An arginine with a positively charged side chain sits on a strand of the target, an archaeal exosome protein, at the site addressed by an 85-residue minibinder.

Target sequence: MGIHHVSCRVTASGVDDTGTIIDSMEWLAGDEPEIIVDKSTSYHGSKIYLISFKLTKNKSVKQFINKLKSVDTSLISQTLAEKIDENNTLHIRFCLDSLIGEQILITNSTQKSVKCNIKIEVYPGQTAEEEISKILFAV

Starting binder: GIKFYDIDFMILDDGYPYVNIEVPEKGYKAYDKYKKIILGEKPVTLEEIKEALEQLLEELKKQGRNTEQVEEALSVIEELIKKQQ

Co-folded model of the target and the binder:
Amino acid sequence: MGIHHVSCRVTASGVDDTGTIIDSMEWLAGDEPEIIVDKSTSYHGSKIYLISFKLTKNKSVKQFINKLKSVDTSLISQTLAEKIDENNTLHIRFCLDSLIGEQILITNSTQKSVKCNIKIEVYPGQTAEEEISKILFAV
Amino acid sequence: GIKFYDIDFMILDDGYPYVNIEVPEKGYKAYDKYKKIILGEKPVTLEEIKEALEQLLEELKKQGRNTEQVEEALSVIEELIKKQQ
């Protein structure tokens, strides 16, 4: 698989149902990963939760990519070059409300979304854009 | 120019915004002002948040980049500023 690892995160406040968010992240992550919850406090005293996981094993990454291939990825393909950074990482977001219902909906919105980073393995003579297109958009 | 960016934005329990602007490590030094402005971890004003988002918006426009994320955040911040008046 031409994917090195996948990491996902969501930032939640004290008014969010973090248990439900954790459950949705566990569904997204699959069988392997530990969900990490980092608690912090803003300068003004408000609670901030950073809920995350990282997939590094080939089996887990393949399972995640297969879920992603099964949904409408048109938002990724339309602006693909803008979503790939200098470190060959693809940046996408999933609608949190849809994810709570065990559905992946890709969104460009920063509100109520899960941020997903996909590190692409790129060899000399390739581009990250070409490699991810083969993985996600090939029929 | 900015190669890549991303924004986490939400309104916290106390009504203050949490804004985190992600810029890849290679871009950090070129845009120190953006890195320093907002993480909810130090006192910033709504006007300072607005200024940072406006600067990012202008840079994205110069590059012909998608501006929807920044415009979404700016809309919320501007509403909060008006409520203070």
């Amino acid at each position: 698989m031409g994917i090195h690892h996948v990491s996902c995160r969501v930032t939640a406040s004290g008014v969010d149902d973090t248990g439900t968010i954790i459950d949705s992240m566990e569904w997204l992550a699959g069988d392997e990963p530990e969900i990490i919850v980092d608690k912090s406090t803003s300068y003004h005293g408000s609670k901030i939760y950073l809920i995350s996981f990282k997939l590094t094993k080939n089996k887990s990454v393949k399972q995640f990519i297969n879920k992603l291939k099964s949904v409408d990825t048109s938002l990724i393909s339309q602006t693909l070059a803008e979503k790939i950074d200098e470190n060959n990482t693809l940046h996408i977001r999933f609608c949190l409300d849809s994810l709570i219902g065990e559905q992946i909906l890709i969104t460009n919105s920063t509100q109520k979304s899960v941020k997903c980073n996909i590190k692409i393995e790129v060899y000399p003579g390739q581009t990250a854009e070409e490699e991810i297109s083969k993985i996600l958009f090939a029929v | 120019g900015i190669k890549f960016y991303d924004i986490d934005f939400m309104i916290l329990d106390d009504g203050y915004p949490y804004v985190n602007i992600e810029v890849p490590e290679k871009g950090y030094k070129a845009y120190d002002k953006y890195k320093k402005i907002i993480l909810g971890e130090k006192p910033v004003t709504l006007e300072e948040i607005k200024e940072a988002l406006e600067q990012l918006l202008e840079e994205l426009k110069k590059q012909g980049r998608n501006t929807e994320q920044v415009e979404e955040a700016l809309s919320v911040i501007e509403e909060l500023i008006k409520k203070q008046q």

That arginine, Arg93, formed salt bridges with Asp6 and Asp8 on the binder's first strand. Each variant was made from the best binder so far, called the reference, and compared with it. All structures and outcomes were computed predictions, untested by experiment.

## Variant 1: D13A, K26Y, E72Q

Binder Asp13, in a loop, hydrogen-bonded to the backbone of target Gly14 and Val15, and helical Glu72 to target Ser109, Thr110 and Gln111. Binder Lys26 had no steady contact. Adding D13A, K26Y and E72Q was predicted to leave binding about the same, and the reference stood. Ala13 and Gln72 only grazed the target, suggesting that the lost hydrogen bonds offered little net benefit.

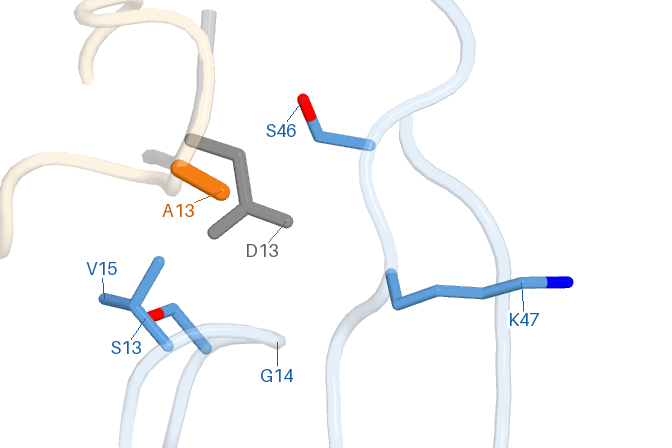
D13A is shown with the old side chain in gray, the new one in orange, and target residues, including Gly14 and Val15, in blue. In every panel, a dashed line is a polar contact in that particular model; the text counts only contacts that most of the models share.

## Variant 2: M10V, D13E

Met10, on the binder's first strand, lay against target Thr11, Ala12 and Ser13, while binder Asp13 held the adjoining target loop. M10V with D13E strengthened the predicted association, and this variant became the reference. Val10 kept only target Thr11, but binder Leu12 gained contact with target Ser13. Glu13 bonded to the backbone of target Gly14 and rested against Ser46. Valine's preference for strands or glutamate's longer reach may have helped.

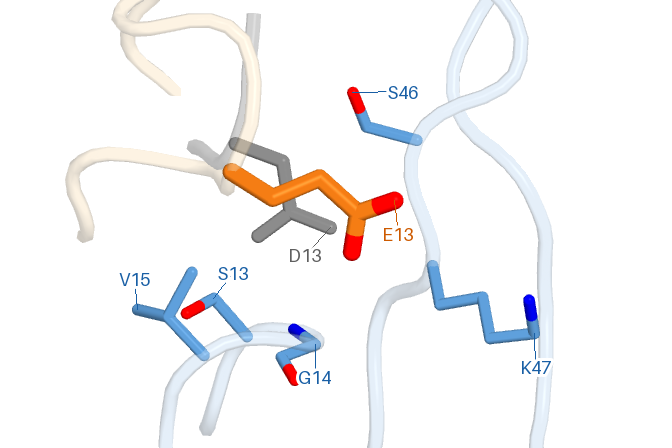
D13E is shown beside target Gly14, Val15 and Ser46.

## Variant 3: D8Y, E13L

Binder Asp8 formed salt bridges with target Arg9 and Arg93, and binder Glu13 bonded to target Gly14. The model indicated that D8Y with E13L greatly weakened the interface, so neither was kept. The variant could not be placed reliably. Removing a carboxylate from beside the arginines was a plausible cause, although the loop also lost a hydrogen-bonding side chain.

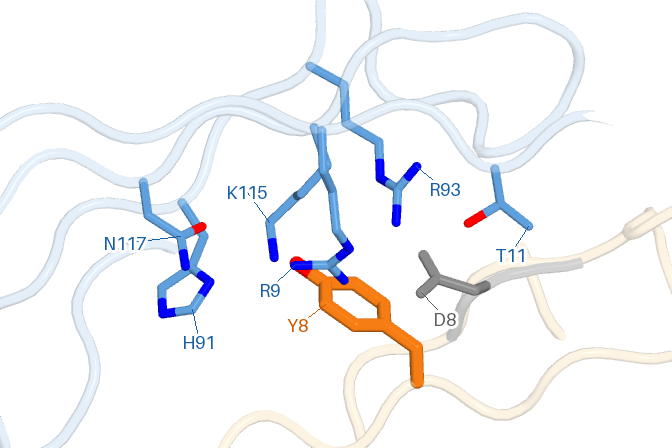
D8Y is shown near target Arg9, Arg93 and Lys115, with the variant laid onto the earlier pose.

## Variant 4: F4N, L12Y

F4N and L12Y altered the binder's first strand, where Phe4 lay against target Lys83, Asp85 and His91, and Leu12 against target Ser13, Ser46 and Ile48. Predicted affinity fell sharply, and the reference was retained. No dependable pose emerged. Asparagine may have offered too little nonpolar surface, or tyrosine may have been too bulky for the leucine's place.

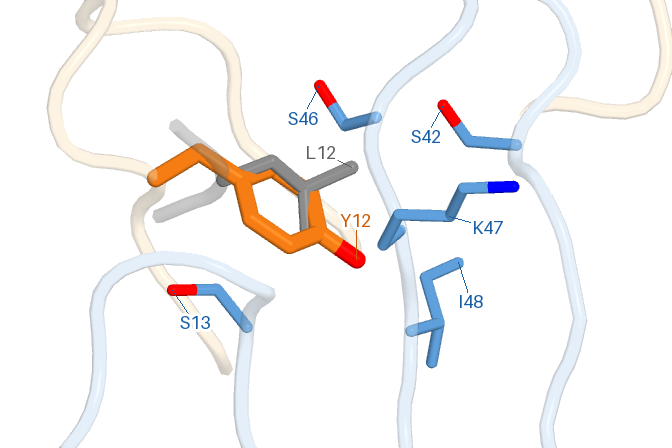
L12Y is shown with target Ser13, Ser46 and Ile48.

## Variant 5: D14L, P43L

In the binder's loops, Asp14 hydrogen-bonded to target Ser46 and Pro43 rested on target Tyr43. Adding D14L and P43L was predicted to make binding much weaker, and both were discarded. The binding geometry was uncertain. A leucine side chain can supply neither aspartate's hydrogen bond nor proline's rigidity, and either loss could have mattered.

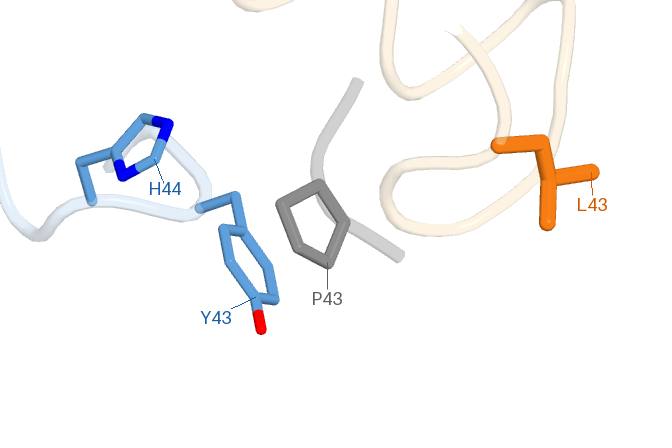
P43L is shown near target Tyr43 and His44, with the variant superimposed on the earlier pose.

## Variant 6: F9L, Y16F, P24S

Binder Phe9 only brushed target Thr110 and Gln111. On the binder's second strand, Tyr16 lay against target His44 and Pro24 against target Asp85. Together, F9L, Y16F and P24S greatly strengthened the computed association, giving a new reference.

Leu9 made a backbone-to-backbone hydrogen bond with target Thr110 and nestled against Gln111. Phe16 kept the contact with target His44, and Ser24 lightly touched target Glu86. Binder Tyr5 gained a backbone hydrogen bond to target Lys83 and binder Ile7 settled against target Thr110, although binder Asp8 lost its bridge to target Arg9. A smaller side chain at position 9, or the removal of proline from a strand, may have let the sheet seat better.

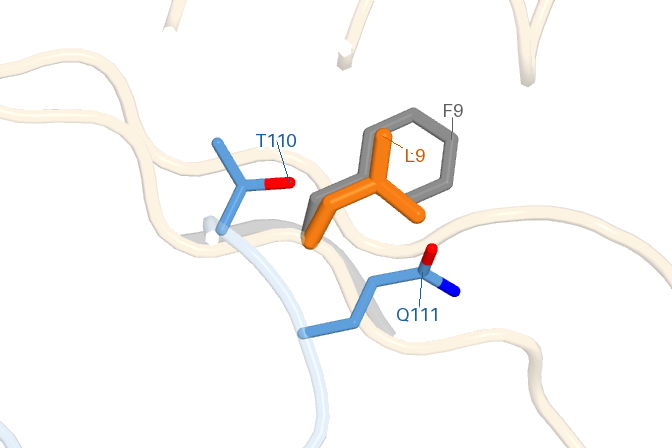
F9L is shown beside target Thr110 and Gln111.

## Variant 7: K29E, P43K

Of these binder loop residues, Lys29 had no steady partner and Pro43 touched target Tyr43. In the model, K29E with P43K left the interface about as strong, and the reference was unchanged. Glu29 made no lasting contact, while Lys43 still lay on the tyrosine, its methylene groups perhaps standing in for the proline ring.

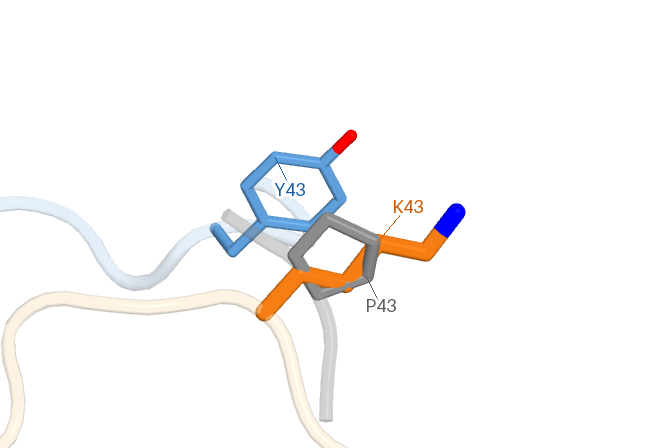
P43K is shown next to target Tyr43.

## Variant 8: E41L, P43K

E41L and P43K fell in one binder loop, where Glu41 had no steady contact and Pro43 met target Tyr43. Predicted affinity rose, and both were carried forward. Leu41 lightly touched target Thr41, Ser42, Tyr43 and Ile48, and Lys43 stayed on the tyrosine. Binder Gly40 regained a backbone bond to that tyrosine seen in the starting design, and binder Ser24 bonded to target Glu86, while binder Ile7 lost its backbone bond to target Arg93. Since P43K had brought no gain alongside K29E, the leucine was the likelier contributor, possibly by settling the loop.

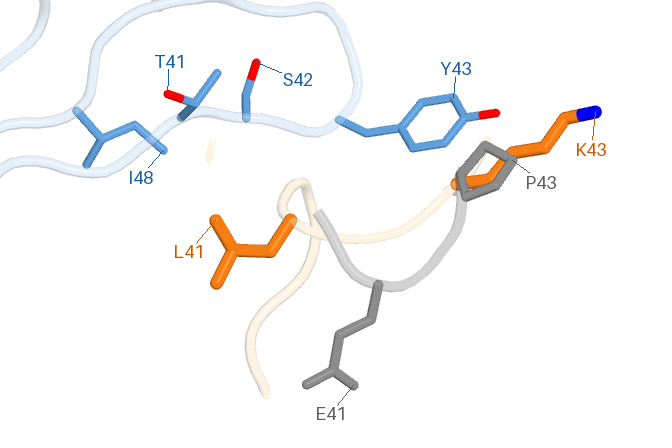
E41L and P43K are shown with target Thr41, Ser42, Tyr43 and Ile48, the old binder laid onto the new pose.

## Variant 9: I7L, D32E

Binder Ile7 rested on target Thr110, and Asp32, on the third strand, lay against the like-charged target Glu86. Adding I7L and D32E was expected to make binding far weaker, so the reference stood. With no reliable pose, the cause was unclear. Leucine lacks the β-branching that suits isoleucine to strands, and glutamate preserves the potentially repulsive charge.

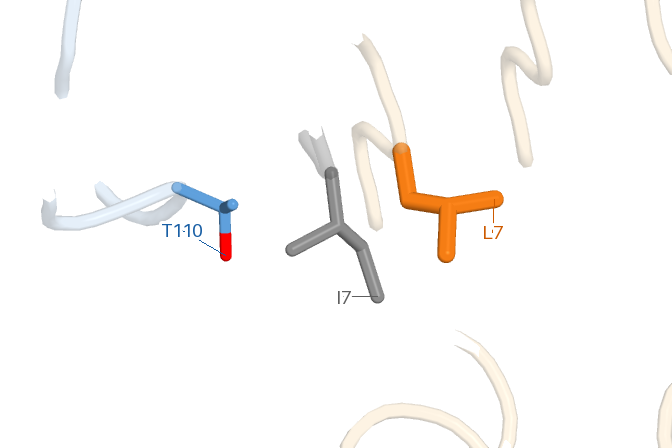
I7L is shown beside target Thr110.

## Variant 10: L9I, D32E, N66D

Binder Leu9 engaged target Thr110 and Gln111, Asp32 touched target Glu86, and loop residue Asn66 grazed target Glu82. L9I, D32E and N66D weakened the predicted association and were dropped. Ile9 lost the backbone bond, Glu32 had no steady contact, and Asp66 put negative charge near target Glu82. Binder Tyr5 also lost its hold on target Lys83, Asp85 and His91, while binder Lys3 gained contacts nearby. Repulsion may have helped displace the strand.

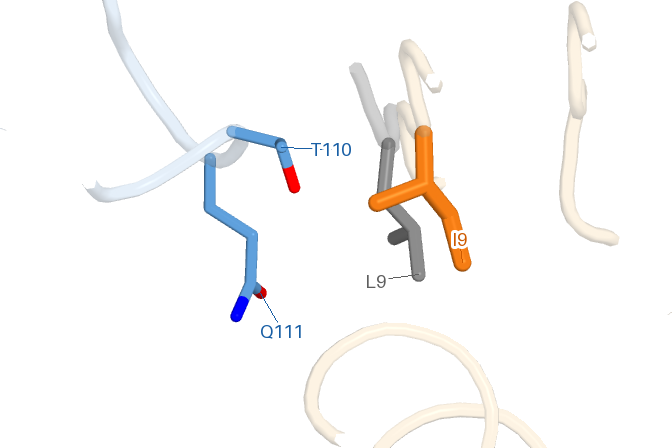
L9I is shown with target Thr110 and Gln111.

## Variant 11: I7L, L9I, K42E

I7L and L9I changed binder residues that met target Thr110, and K42E changed a loop lysine that brushed target Tyr43. Computed affinity dropped steeply, and none was kept. Leu7 still touched Thr110 and added a backbone bond to target Arg93, but Ile9 lost its own backbone bond. Glu42 remained marginal. Binder Tyr5 lost its bond to target Lys83, and binder Asp6 and Asp8 no longer lay snugly against Arg93, suggesting that altered branching disturbed the whole strand.

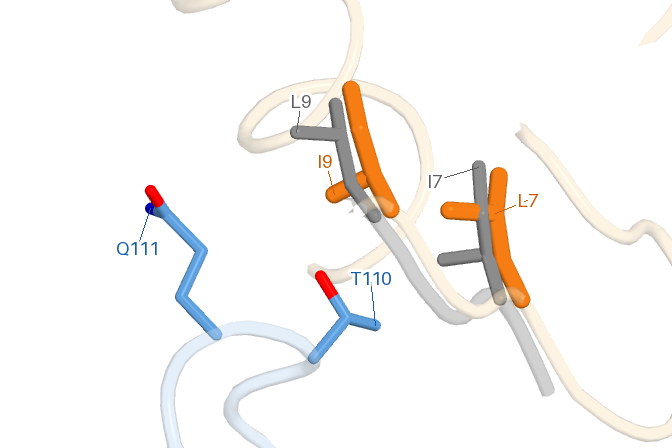
I7L and L9I are shown near target Thr110 and Gln111.

## Variant 12: I7N, E22P, Y34F

Binder Glu22, on the second strand, formed salt bridges with target Arg9 and Lys115 and a hydrogen bond with His91. Binder Ile7 touched target Thr110, and the backbone of binder Tyr34 bonded to target Glu86. The model found the interface much weaker with I7N, E22P and Y34F, which were set aside. No trustworthy pose resulted. Proline, which removes the charge and disrupts strands, was a natural suspect, as was the loss of isoleucine.

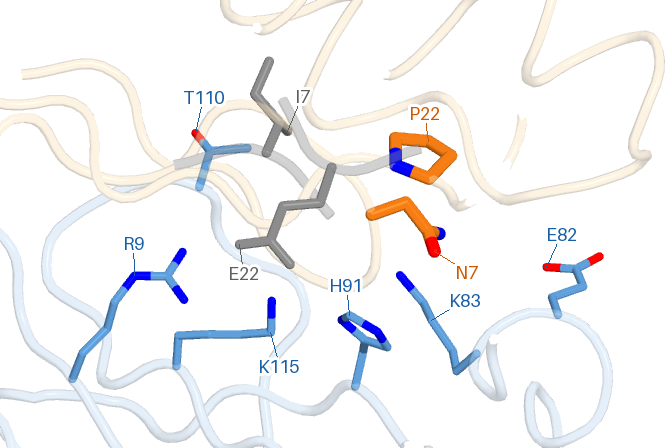
I7N and E22P are shown near target Arg9, His91, Thr110 and Lys115, with the variant laid onto the earlier pose.

## Variant 13: E22G, K36E, G40F

Binder Glu22 paired with target Arg9 and Lys115, binder Lys36 sat near the same arginine, and Gly40 bonded to the backbone of target Tyr43. Adding E22G, K36E and G40F was predicted to loosen binding greatly, and the reference remained. None of the new residues held a steady contact. Any relief of repulsion at position 36 was apparently outweighed by losing the salt bridges, the glycine's backbone bond, or both.

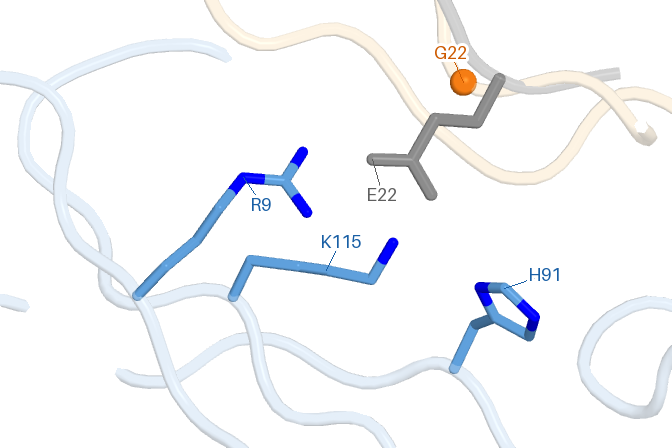
E22G is shown with target Arg9, His91 and Lys115.

## Variant 14: I7L, N66D

Binder Ile7 lay on target Thr110, and Asn66 skimmed target Glu82. I7L with N66D weakened the modelled association and was not adopted. Leu7 exchanged the threonine contact for a backbone bond to target Arg93, and Asp66 again faced a like charge. Binder Lys3 replaced Tyr5 against target Asp85 and His91, consistent with a strand shift that either mutation might have caused.

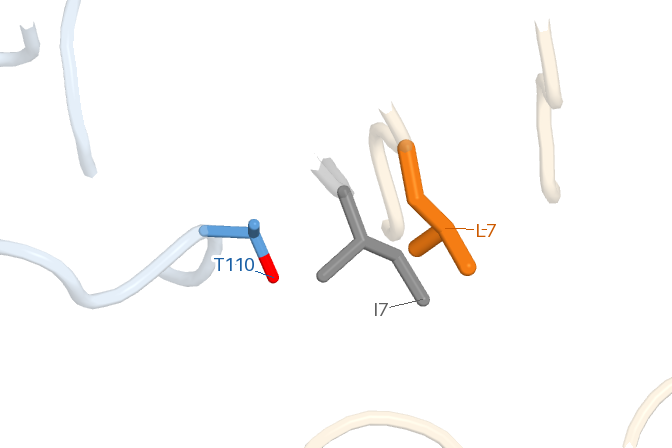
I7L is shown next to target Thr110.

## Variant 15: L9I, L39F

L9I replaced the binder leucine that met target Thr110 and Gln111, and L39F a third-strand residue with no steady contact. Predicted affinity was essentially unchanged, as was the reference. Ile9 kept the backbone bond but not the contact with Gln111, and Phe39 found no partner. Isoleucine thus seemed tolerable at position 9 when that bond survived.

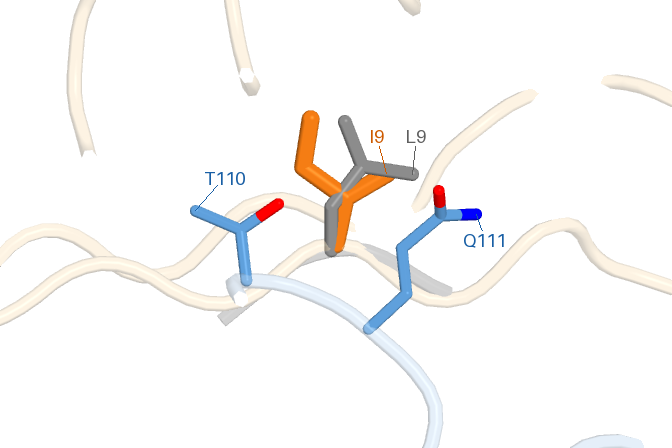
L9I is shown beside target Thr110 and Gln111.

## Variant 16: I7L, E68S

Binder Ile7 contacted target Thr110, whereas helical Glu68 had no steady target partner. According to the model, I7L with E68S greatly weakened the interface, and the pair was rejected. Ser68 made no lasting contact. Leu7 again traded Thr110 for target Arg93, and binder Tyr5 lost its contacts. Every variant containing I7L had fared worse, which implicated that mutation, although it was never tested alone.

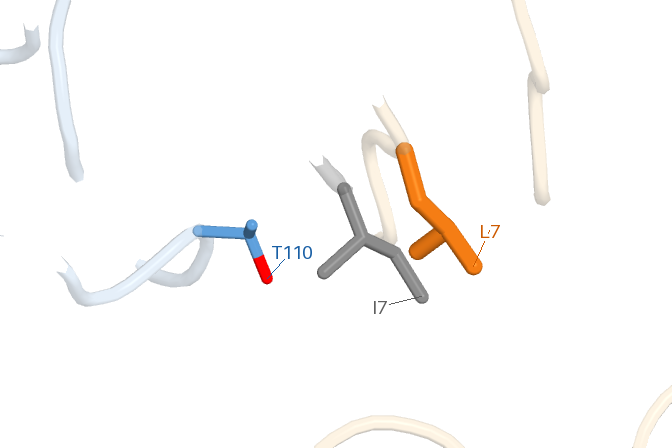
I7L is shown with target Thr110.

## What the target favored

Variant 8 was the best overall, with far better predicted binding than the start. It carried F9L, M10V, D13E, Y16F, P24S, E41L and P43K.

Final binder: GIKFYDIDLVILEDGFPYVNIEVSEKGYKAYDKYKKIILGLKKVTLEEIKEALEQLLEELKKQGRNTEQVEEALSVIEELIKKQQ

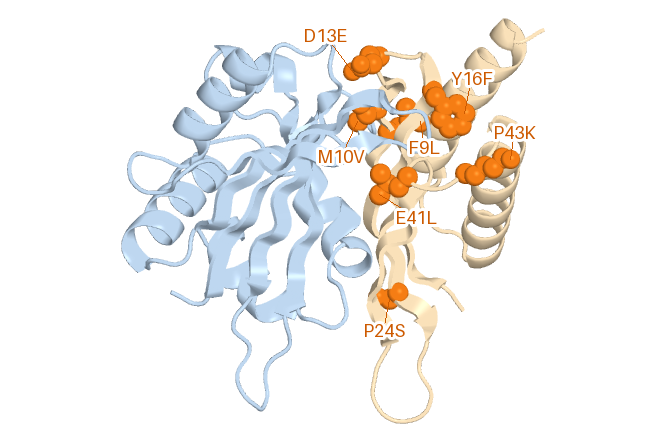
The final complex is shown with the target in pale blue, the binder in pale orange, and side chains that differ from the start as orange spheres.

The predictions favored acidic binder residues facing the target's basic cluster: Asp6 and Asp8 at Arg93, and Glu22 at Arg9 and Lys115. Along the binder's first strand, they favored aromatic Tyr5 against target Lys83, Asp85 and His91, β-branched Ile7 against target Thr110, and an aliphatic residue at position 9 that kept its backbone bond. Binder Val10 and Leu12 supplied compact nonpolar surface, and Glu13 and Asp14 supplied hydrogen bonds. Near target Tyr43, the preferred binder loop combined Gly40 with nonpolar Leu41 and Lys43.

The predictions argued against leucine at binder position 7, an acid facing target Glu82, loss of the carboxylates at 8, 14 or 22, and aromatic bulk at 12 or 40. Because the mutations came in groups, each of these preferences remained an inference.